# Nanobody mutations at the helical surface of a pentatricopeptide repeat protein

The target was a pentatricopeptide repeat-containing protein from a monocot (Liliopsida), possibly a single domain of it. The site lay mostly on helices, between a lysine at one edge and a proline-containing loop at another.

Target sequence: MKTPFNDDNAVSNSLVDSYAKCGNILYTRKVFDLMKEHDVISWNSLISGYAVHGLGIDALSLFRKMIDEGPKPME

Starting nanobody (VHH) sequence: QVQLVESGGGLVQAGGSLRLSCAASGSISSLLLMGWYRQAPGKQRDFLAVINAAGETEYADSVKGRFTISRDNAKNTAYLQMNSLKVEDTAVYYCAALAYAGGYGMYWGQGTQVTVSS

In silico complex, binder last:
Amino acid sequence: MKTPFNDDNAVSNSLVDSYAKCGNILYTRKVFDLMKEHDVISWNSLISGYAVHGLGIDALSLFRKMIDEGPKPME
Amino acid sequence: QVQLVESGGGLVQAGGSLRLSCAASGSISSLLLMGWYRQAPGKQRDFLAVINAAGETEYADSVKGRFTISRDNAKNTAYLQMNSLKVEDTAVYYCAALAYAGGYGMYWGQGTQVTVSS
């Protein structure tokens, strides 16, 4: 089956989430930075990875960045 | 899941103070970050403050010295003390939180209106 469009962030979000849960913060950030667009799931996975794995100060700065640059709150 | 409810908004004269509260409810295992932002009609979101579970904070330069974020971990509640309010502080104020509740999630409240009159 051929589709012209299968480019949502779902696969990349799954990778960010998986690396974040495992504590692979460098790969978490690398995948995140390679994404063309970020959604609530992308930001959630990144910020939680930082907050949980000993980078609490950096998580504050990422939270601020999400507020300034991220998707509009819908939940 | 987690719900955030803001309260404490209202009408206040310039120079006055308000204290906003954001109560988090639901099946929360831990509450990692809580923060505040605001948005006035036709304006971009304006980050205000964020606090982590250790009590460390970050503030936007525009409100530093006037606004203070704090949290009460026993009540899963964050507070924003707003002093020396100005007409330009008029906006809808939103709480946001990062929490673990069967998984990590980012949550937002519905907002509370703050109107500062001269």
């Amino acid at each position: 089956m051929k589709t012209p469009f299968n480019d949502d962030n779902a696969v990349s979000n799954s990778l960010v989430d998986s690396y974040a849960k495992c504590g692979n913060i460098l790969y978490t950030r690398k995948v995140f930075d390679l994404m063309k667009e970020h959604d609530v799931i992308s930001w959630n996975s990144l910020i939680s990875g930082y907050a949980v794995h000993g980078l609490g100060i950096d998580a504050l700065s990422l939270f601020r960045k999400m507020i300034d640059e991220g998707p509009k709150p819908m939940e | 899941q987690v719900q955030l409810v803001e309260s404490g908004g209202g009408l206040v004269q310039a120079g006055g103070s308000l204290r906003l509260s954001c109560a988090a409810s639901g099946s929360i295992s831990s509450l990692l970050l809580m923060g505040w932002y605001r948005q006035a009609p036709g304006k971009q979101r304006d980050f205000l403050a964020v606090i982590n579970a250790a009590g460390e904070t970050e503030y936007a330069d525009s409100v530093k010295g006037r606004f203070t974020i704090s949290r009460d971990n026993a009540k899963n509640t964050a507070y924003l003390q707003m002093n020396s309010l100005k007409v330009e502080d008029t906006a809808v104020y939103y709480c946001a939180a990062l929490a673990y509740a069967g998984g990590y999630g980012m949550y937002w409240g519905q907002g509370t209106q703050v109107t500062v009159s001269s």

Residues are numbered sequentially along each chain, without an antibody numbering scheme. Every structure and effect reported here was computed rather than measured. Each candidate was built from, and compared with, the working design, meaning the best one up to that point. All mutations were in the binder.

At the start, binder L33, F47, V50, A96 and M106 surrounded target F63. Binder E58 and Y59 engaged target R64, while CDR3 reached target I47, S48 and V52. On the framework, binder R45 hydrogen-bonded to the backbone of target I67, G70 and P71.

## The polar and outer contacts

Candidate 1 combined E58→R and Y104→K. Binder E58 had formed a salt bridge with target R64 and hydrogen bonds with S61, and Y104 had rested on target S48 and V52. In the presence of these mutations, predicted binding was diminished. K104 paired with target D17 and hydrogen-bonded to N44 and S48, but the R64 salt bridge disappeared, as did binder Y59's backbone bond to R64. Placing one arginine beside another may have outweighed the gains, although the mutations were not separated.

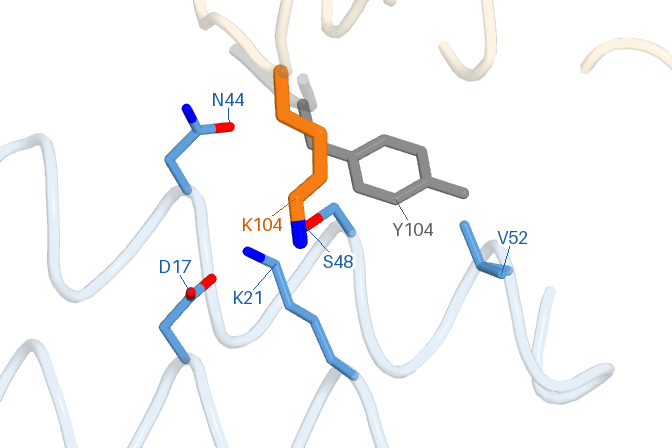
Y104→K with target D17, K21, N44, S48 and V52; the old side chain is gray, the new one orange and the target's residues blue. Each close-up shows one of several predicted models, with close polar atoms joined by dashes; only those that persist from model to model count as bonds in the text.

Candidate 2 carried L32→Y and G105→F. Binder L32 had only grazed target A51 and V52, and G105 had grazed target N44. Swapping in the aromatics was predicted to leave a weaker binder. Y32 lay against target A51, F105 found no stable partner, and binder N52 lost contact with target L60. The added bulk may have disturbed the loops, but neither mutation could be singled out.

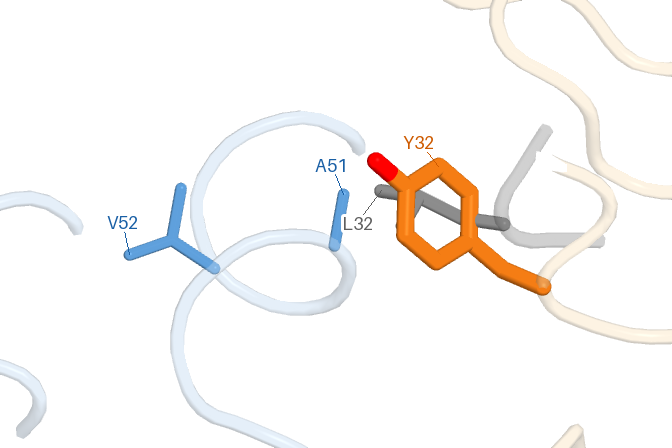
L32→Y beside target A51 and V52.

## The surface around target L60 and F63

Candidate 3 introduced V50→A in CDR2, where valine had contacted target L60 and F63. Versus the working design, it was predicted to bind better. A50 retained only F63, but binder L33 now reached target L60, binder N52 hydrogen-bonded to the backbone of target G56, and the backbone of binder F47 bonded to target D68. The smaller side chain probably allowed the surfaces to settle closer together. V50→A was carried forward.

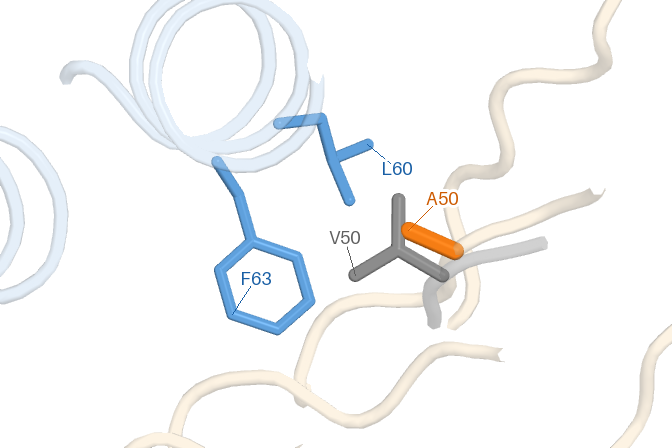
V50→A beside target L60 and F63.

Candidate 4 paired E58→L with Y104→D. Binder E58 had engaged target S61 and R64, and Y104 had touched target N44, S48 and V52. The predicted comparison was roughly a tie, and the working design was kept. L58 replaced the salt bridge with nonpolar contacts to target L60 and R64. D104 hydrogen-bonded to target S48 but sat near the like charge of D17. Gains and losses may have cancelled, and the salt bridge appeared dispensable in this combination.

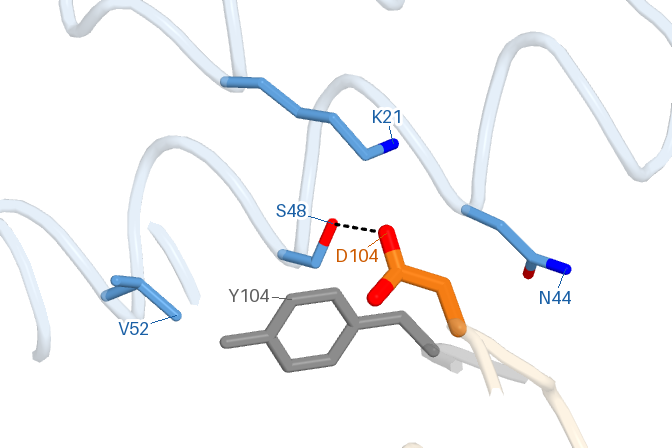
Y104→D with target K21, N44, S48 and V52.

Candidate 5 made the single change L33→F in CDR1, where leucine had lain against target A59, L60 and F63. With this mutation, modelled binding declined. F33 kept target L60 and F63 and reached I47, but lost A59, and binder N52 no longer bonded to target G56. The ring was probably too bulky for the close fit of this region, despite being hydrophobic.

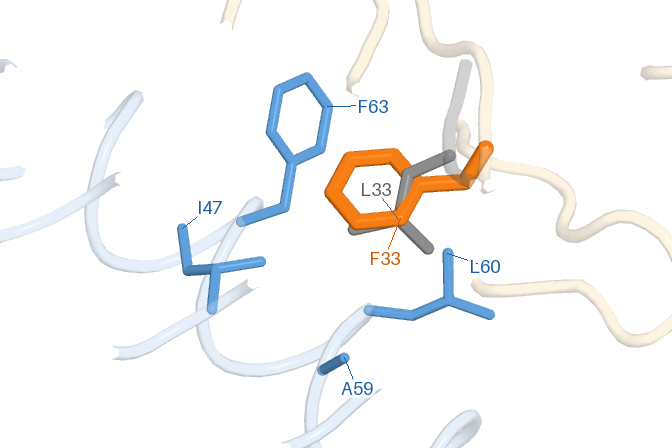
L33→F among target I47, A59, L60 and F63.

## CDR2 and CDR3 across the helical face

Candidate 6 combined I51→L and Y59→H. Binder I51 had had marginal contact with target L60, and the backbone of Y59 had bonded to target R64. The substitutions were expected to leave an about equally good binder and were not adopted. L51 remained peripheral, H59 only brushed R64, and binder E58 lost its bond to target S61. These exposed hydrogen bonds apparently contributed little.

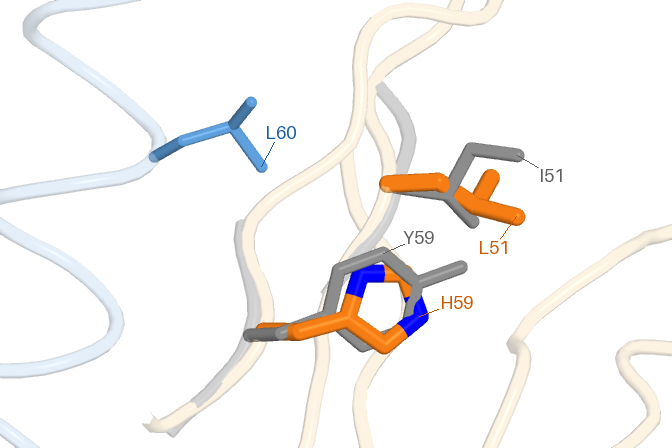
Y59→H and I51→L near target L60.

Candidate 7 carried Y104→F and M106→L. Binder Y104 had covered target S48 and V52 with a backbone bond to N44, and M106 had contacted target I47, F63 and M66. Relative to the working design, it was predicted to bind about as well, and it was set aside. F104 reproduced the tyrosine's contacts, suggesting that the hydroxyl was unnecessary. L106 kept target F63 and M66 while exchanging I47 for W43 and N44.

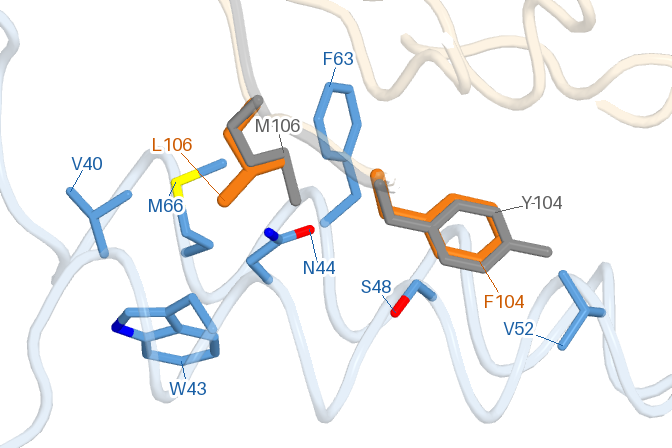
M106→L and Y104→F with target V40, W43, N44, S48, V52, F63 and M66.

Candidate 8 joined Y59→L with L98→M. Binder Y59 had supplied the backbone bond to target R64, and L98 had rested on target I47 and S48. The prediction gave neither design an advantage, so the working design stood. L59 made only faint contact with R64, while M98 preserved the leucine's contacts and added target N44. Methionine seemed to serve as a comparable nonpolar filler.

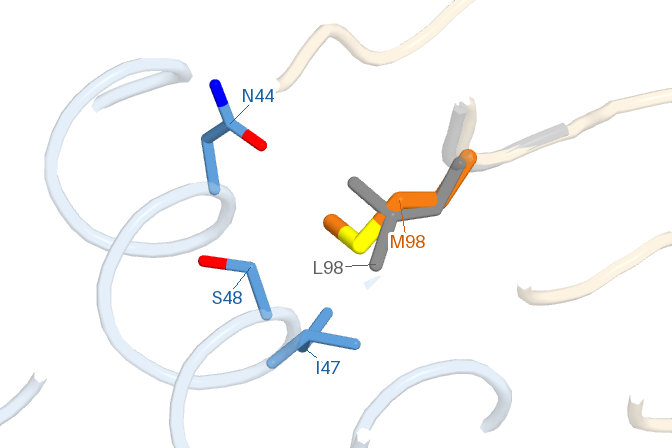
L98→M with target N44, I47 and S48.

## The central patch and target R64

Candidate 9 introduced L33→D and A54→G. Binder L33 had contacted target A59, L60 and F63, whereas A54 had had no persistent partner. In their presence, predicted binding fell sharply. D33 stayed against target L60 and F63 but lost A59, the bond from binder N52 to target G56 disappeared, and G54 remained uninvolved. Burying a carboxylate against nonpolar side chains was the likely cost, although the glycine could also have loosened CDR2.

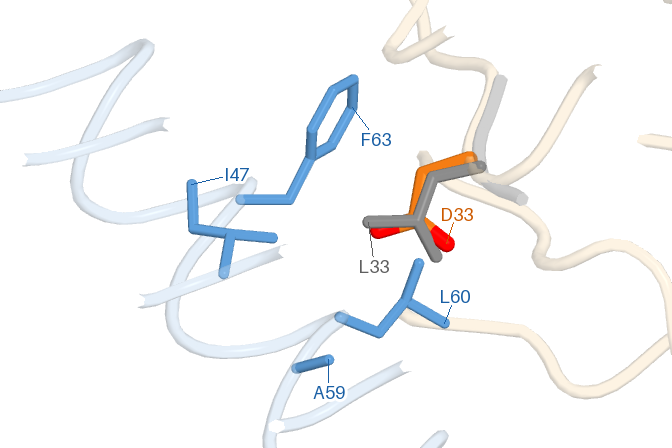
L33→D among target I47, A59, L60 and F63.

Candidate 10 tested E58→D alone. Binder E58 had hydrogen-bonded to target S61 and both leaned on and paired with R64. Shortening it was predicted to leave binding essentially unchanged, and glutamate was retained. D58 kept only the salt bridge, which suggested that the other contacts added little.

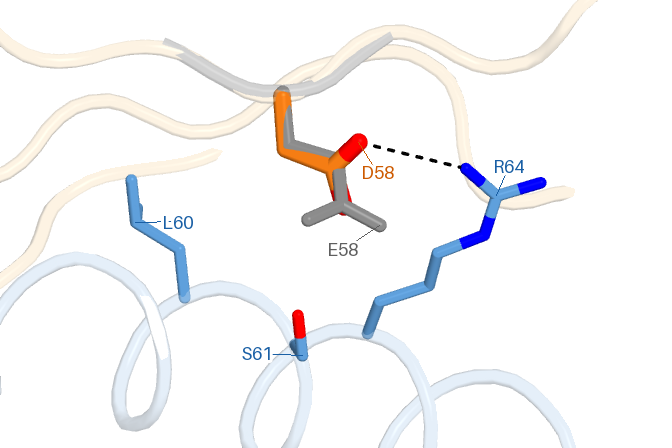
E58→D with target L60, S61 and R64.

Candidate 11 combined G35→D and A50→P. Binder G35 had lain at the margin of target F63, and A50 had touched it directly. Versus the working design, it was predicted to bind far worse. No reliable binding arrangement emerged, so new contacts could not be assigned. A charge beside the hydrophobic patch, or a proline distorting the strand at the start of CDR2, could have been responsible.

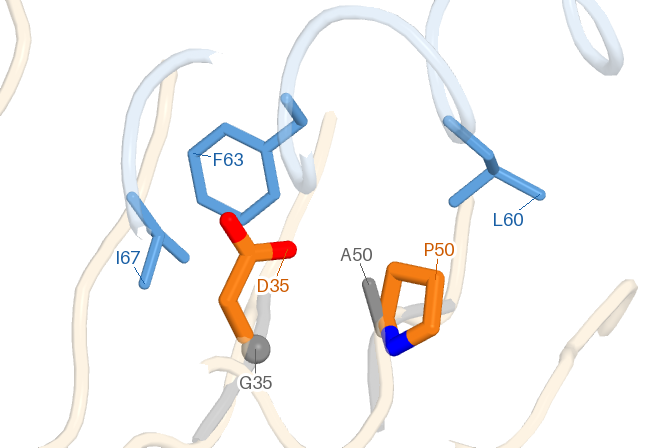
A50→P and G35→D, laid onto the earlier design's pose, with target L60, F63 and I67.

Candidate 12 carried G35→F and A96→F. Binder G35 had skirted target F63, and A96 had lain against it. The predicted advantage went to the working design by a wide margin. The placement of this variant on the target was also uncertain. The small residues probably left room for the ring of target F63, and the added phenylalanines may together have filled that space.

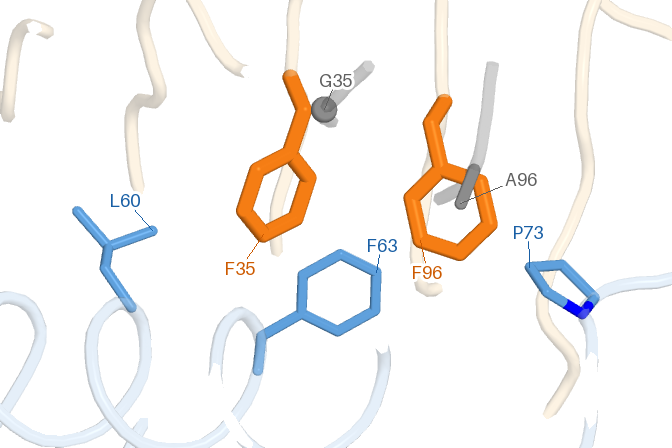
A96→F and G35→F with target L60, F63 and P73.

## The CDR3 loop near target K21, N44 and S48

Candidate 13 paired A97→N with Y104→G. Binder A97 had scarcely reached target F63, and Y104 had covered target S48 and V52 while bonding to N44 through its backbone. With both mutations, modelled binding appeared unaffected, and neither was adopted. N97 stayed marginal, G104 kept the backbone bond, and binder Y100 moved onto target V52. That neighbouring tyrosine may have compensated for the missing ring.

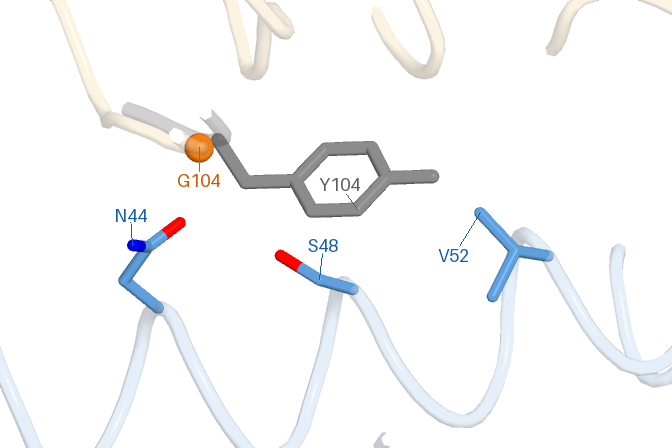
Y104→G with target N44, S48 and V52.

Candidate 14 combined Y104→G with G105→I. Binder Y104 had contacted target N44, S48 and V52, and G105 had only grazed N44. Swapping in this pair was predicted to give a stronger binder. Neither new residue touched the target appreciably, but binder Y100 gained target S48, binder F47 gained target F63, and binder R45 gained side-chain contact with target I67. Because Y104→G had been neutral alongside A97→N, the isoleucine may have helped by shaping the loop, although it was never tested alone. Both mutations were carried forward.

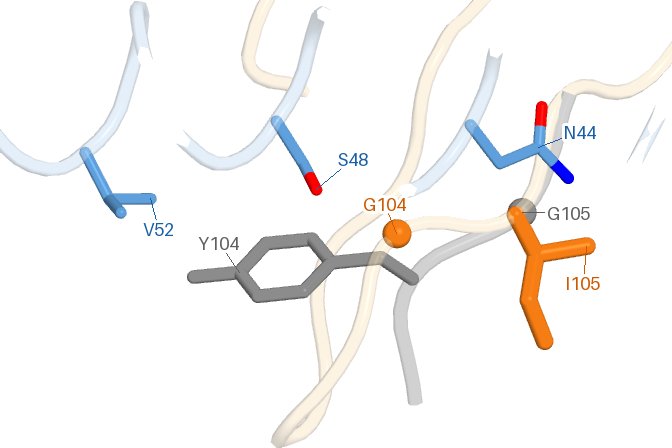
Y104→G and G105→I with target N44, S48 and V52.

Candidate 15 introduced G103→D, where the binder's glycine had made slight contact with target K21. It was predicted to bind about as well as the working design, which was kept. D103 formed a salt bridge with K21 but also approached target D17. Attraction and repulsion plausibly offset each other.

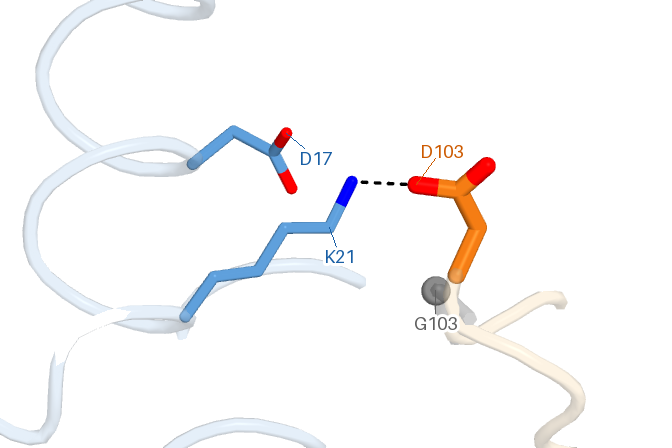
G103→D with target D17 and K21.

## Contacts on either side of target F63

Candidate 16 applied E58→D to the updated design, in which binder E58 lay against target L60 and R64 and formed the salt bridge. The predicted result was approximately a draw, and the mutation was not adopted. D58 again kept just the salt bridge, indicating that either acid could serve.

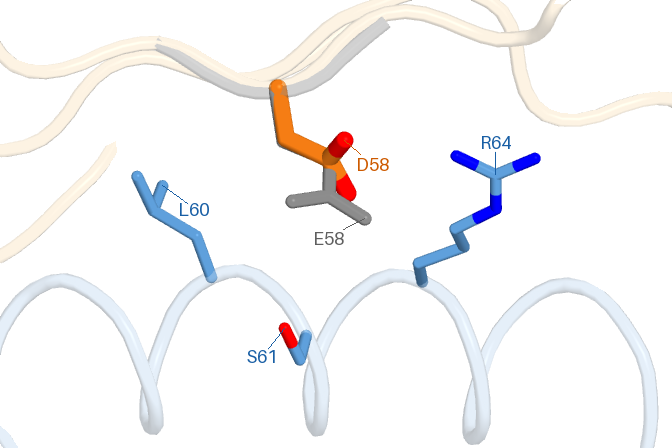
E58→D with target L60, S61 and R64.

Candidate 17 carried L33→P and Y100→W. Binder L33 had spanned target A59, L60 and F63, and Y100 had covered target S48 and V52. In the presence of the pair, predicted binding was greatly reduced. W100 kept the tyrosine's partners, whereas P33 retained only F63. Binder R45 and W108 also lost side-chain contact with target I67, and binder F47 with target F63. The short, rigid proline was the more likely cause, though its effect was not isolated.

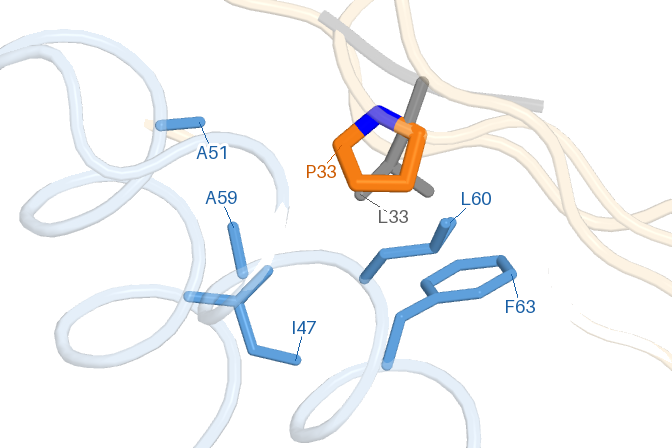
L33→P with target I47, A51, A59, L60 and F63.

Candidate 18 made the single change G104→N, where the binder's glycine had lightly touched target N44 and S48. The substitution was expected to leave a weaker binder. N104 hydrogen-bonded to both residues, but binder Y100 lost target S48 and V52, and binder G102 lost its backbone bond to target K21. In this version of the loop, a side chain at position 104 appeared to displace more useful contacts than it supplied.

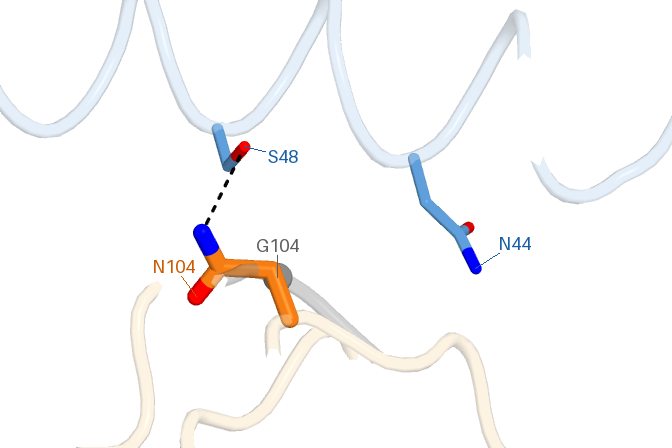
G104→N with target N44 and S48.

Candidate 19 combined L33→I and E58→D. Binder L33 had contacted target A59, L60 and F63, and E58 had engaged target L60 and R64. Versus the working design, it was predicted to bind better. I33 kept the leucine's partners, D58 kept the salt bridge, and binder G104 gained a backbone bond to target N44, although binder A96 lost target F63. Since E58→D alone had been neutral in the same background, the gain probably came from isoleucine or from the pairing. The contacts did not clearly explain it, but branching nearer the backbone may have improved the fit. Both mutations were kept.

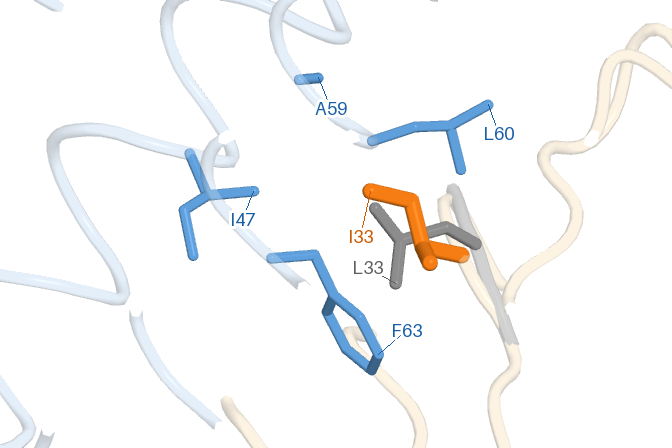
L33→I among target I47, A59, L60 and F63.

## The resulting interface

Candidate 19 was the best design overall, differing from the start by L33→I, V50→A, E58→D, Y104→G and G105→I. It was predicted to bind far better than the starting nanobody, and its interface was modelled with confidence.

Final sequence: QVQLVESGGGLVQAGGSLRLSCAASGSISSLLIMGWYRQAPGKQRDFLAAINAAGETDYADSVKGRFTISRDNAKNTAYLQMNSLKVEDTAVYYCAALAYAGGGIMYWGQGTQVTVSS

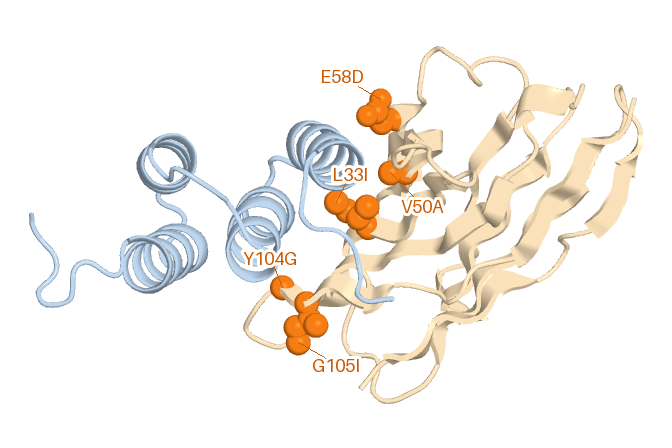
The whole final complex, with the target pale blue, the binder pale orange and side chains that differ from the start as orange spheres.

The predictions favored a close, nonpolar fit around target L60, F63, M66 and I67, carried by binder I33, F47, A50, M106 and W108. Position 33 did best with a medium-sized aliphatic side chain and position 50 with alanine, while positions 35 and 96 were best left small. Binder Y37 and R45 continued the interface over target I67 and the adjoining loop, although neither was varied.

Toward target I47, S48 and V52, the predictions favored a nonpolar residue at binder position 98 and an aromatic at 100, with glycine at 104 beside isoleucine at 105. Opposite target R64, either acid suited binder position 58, and leucine was tolerated in one combination.

The predictions argued against added bulk, buried charge or proline around target F63, and possibly against a positive charge facing target R64. New hydrogen bonds or salt bridges from the CDR3 tip brought no predicted gain, and were best avoided where they displaced binder Y100.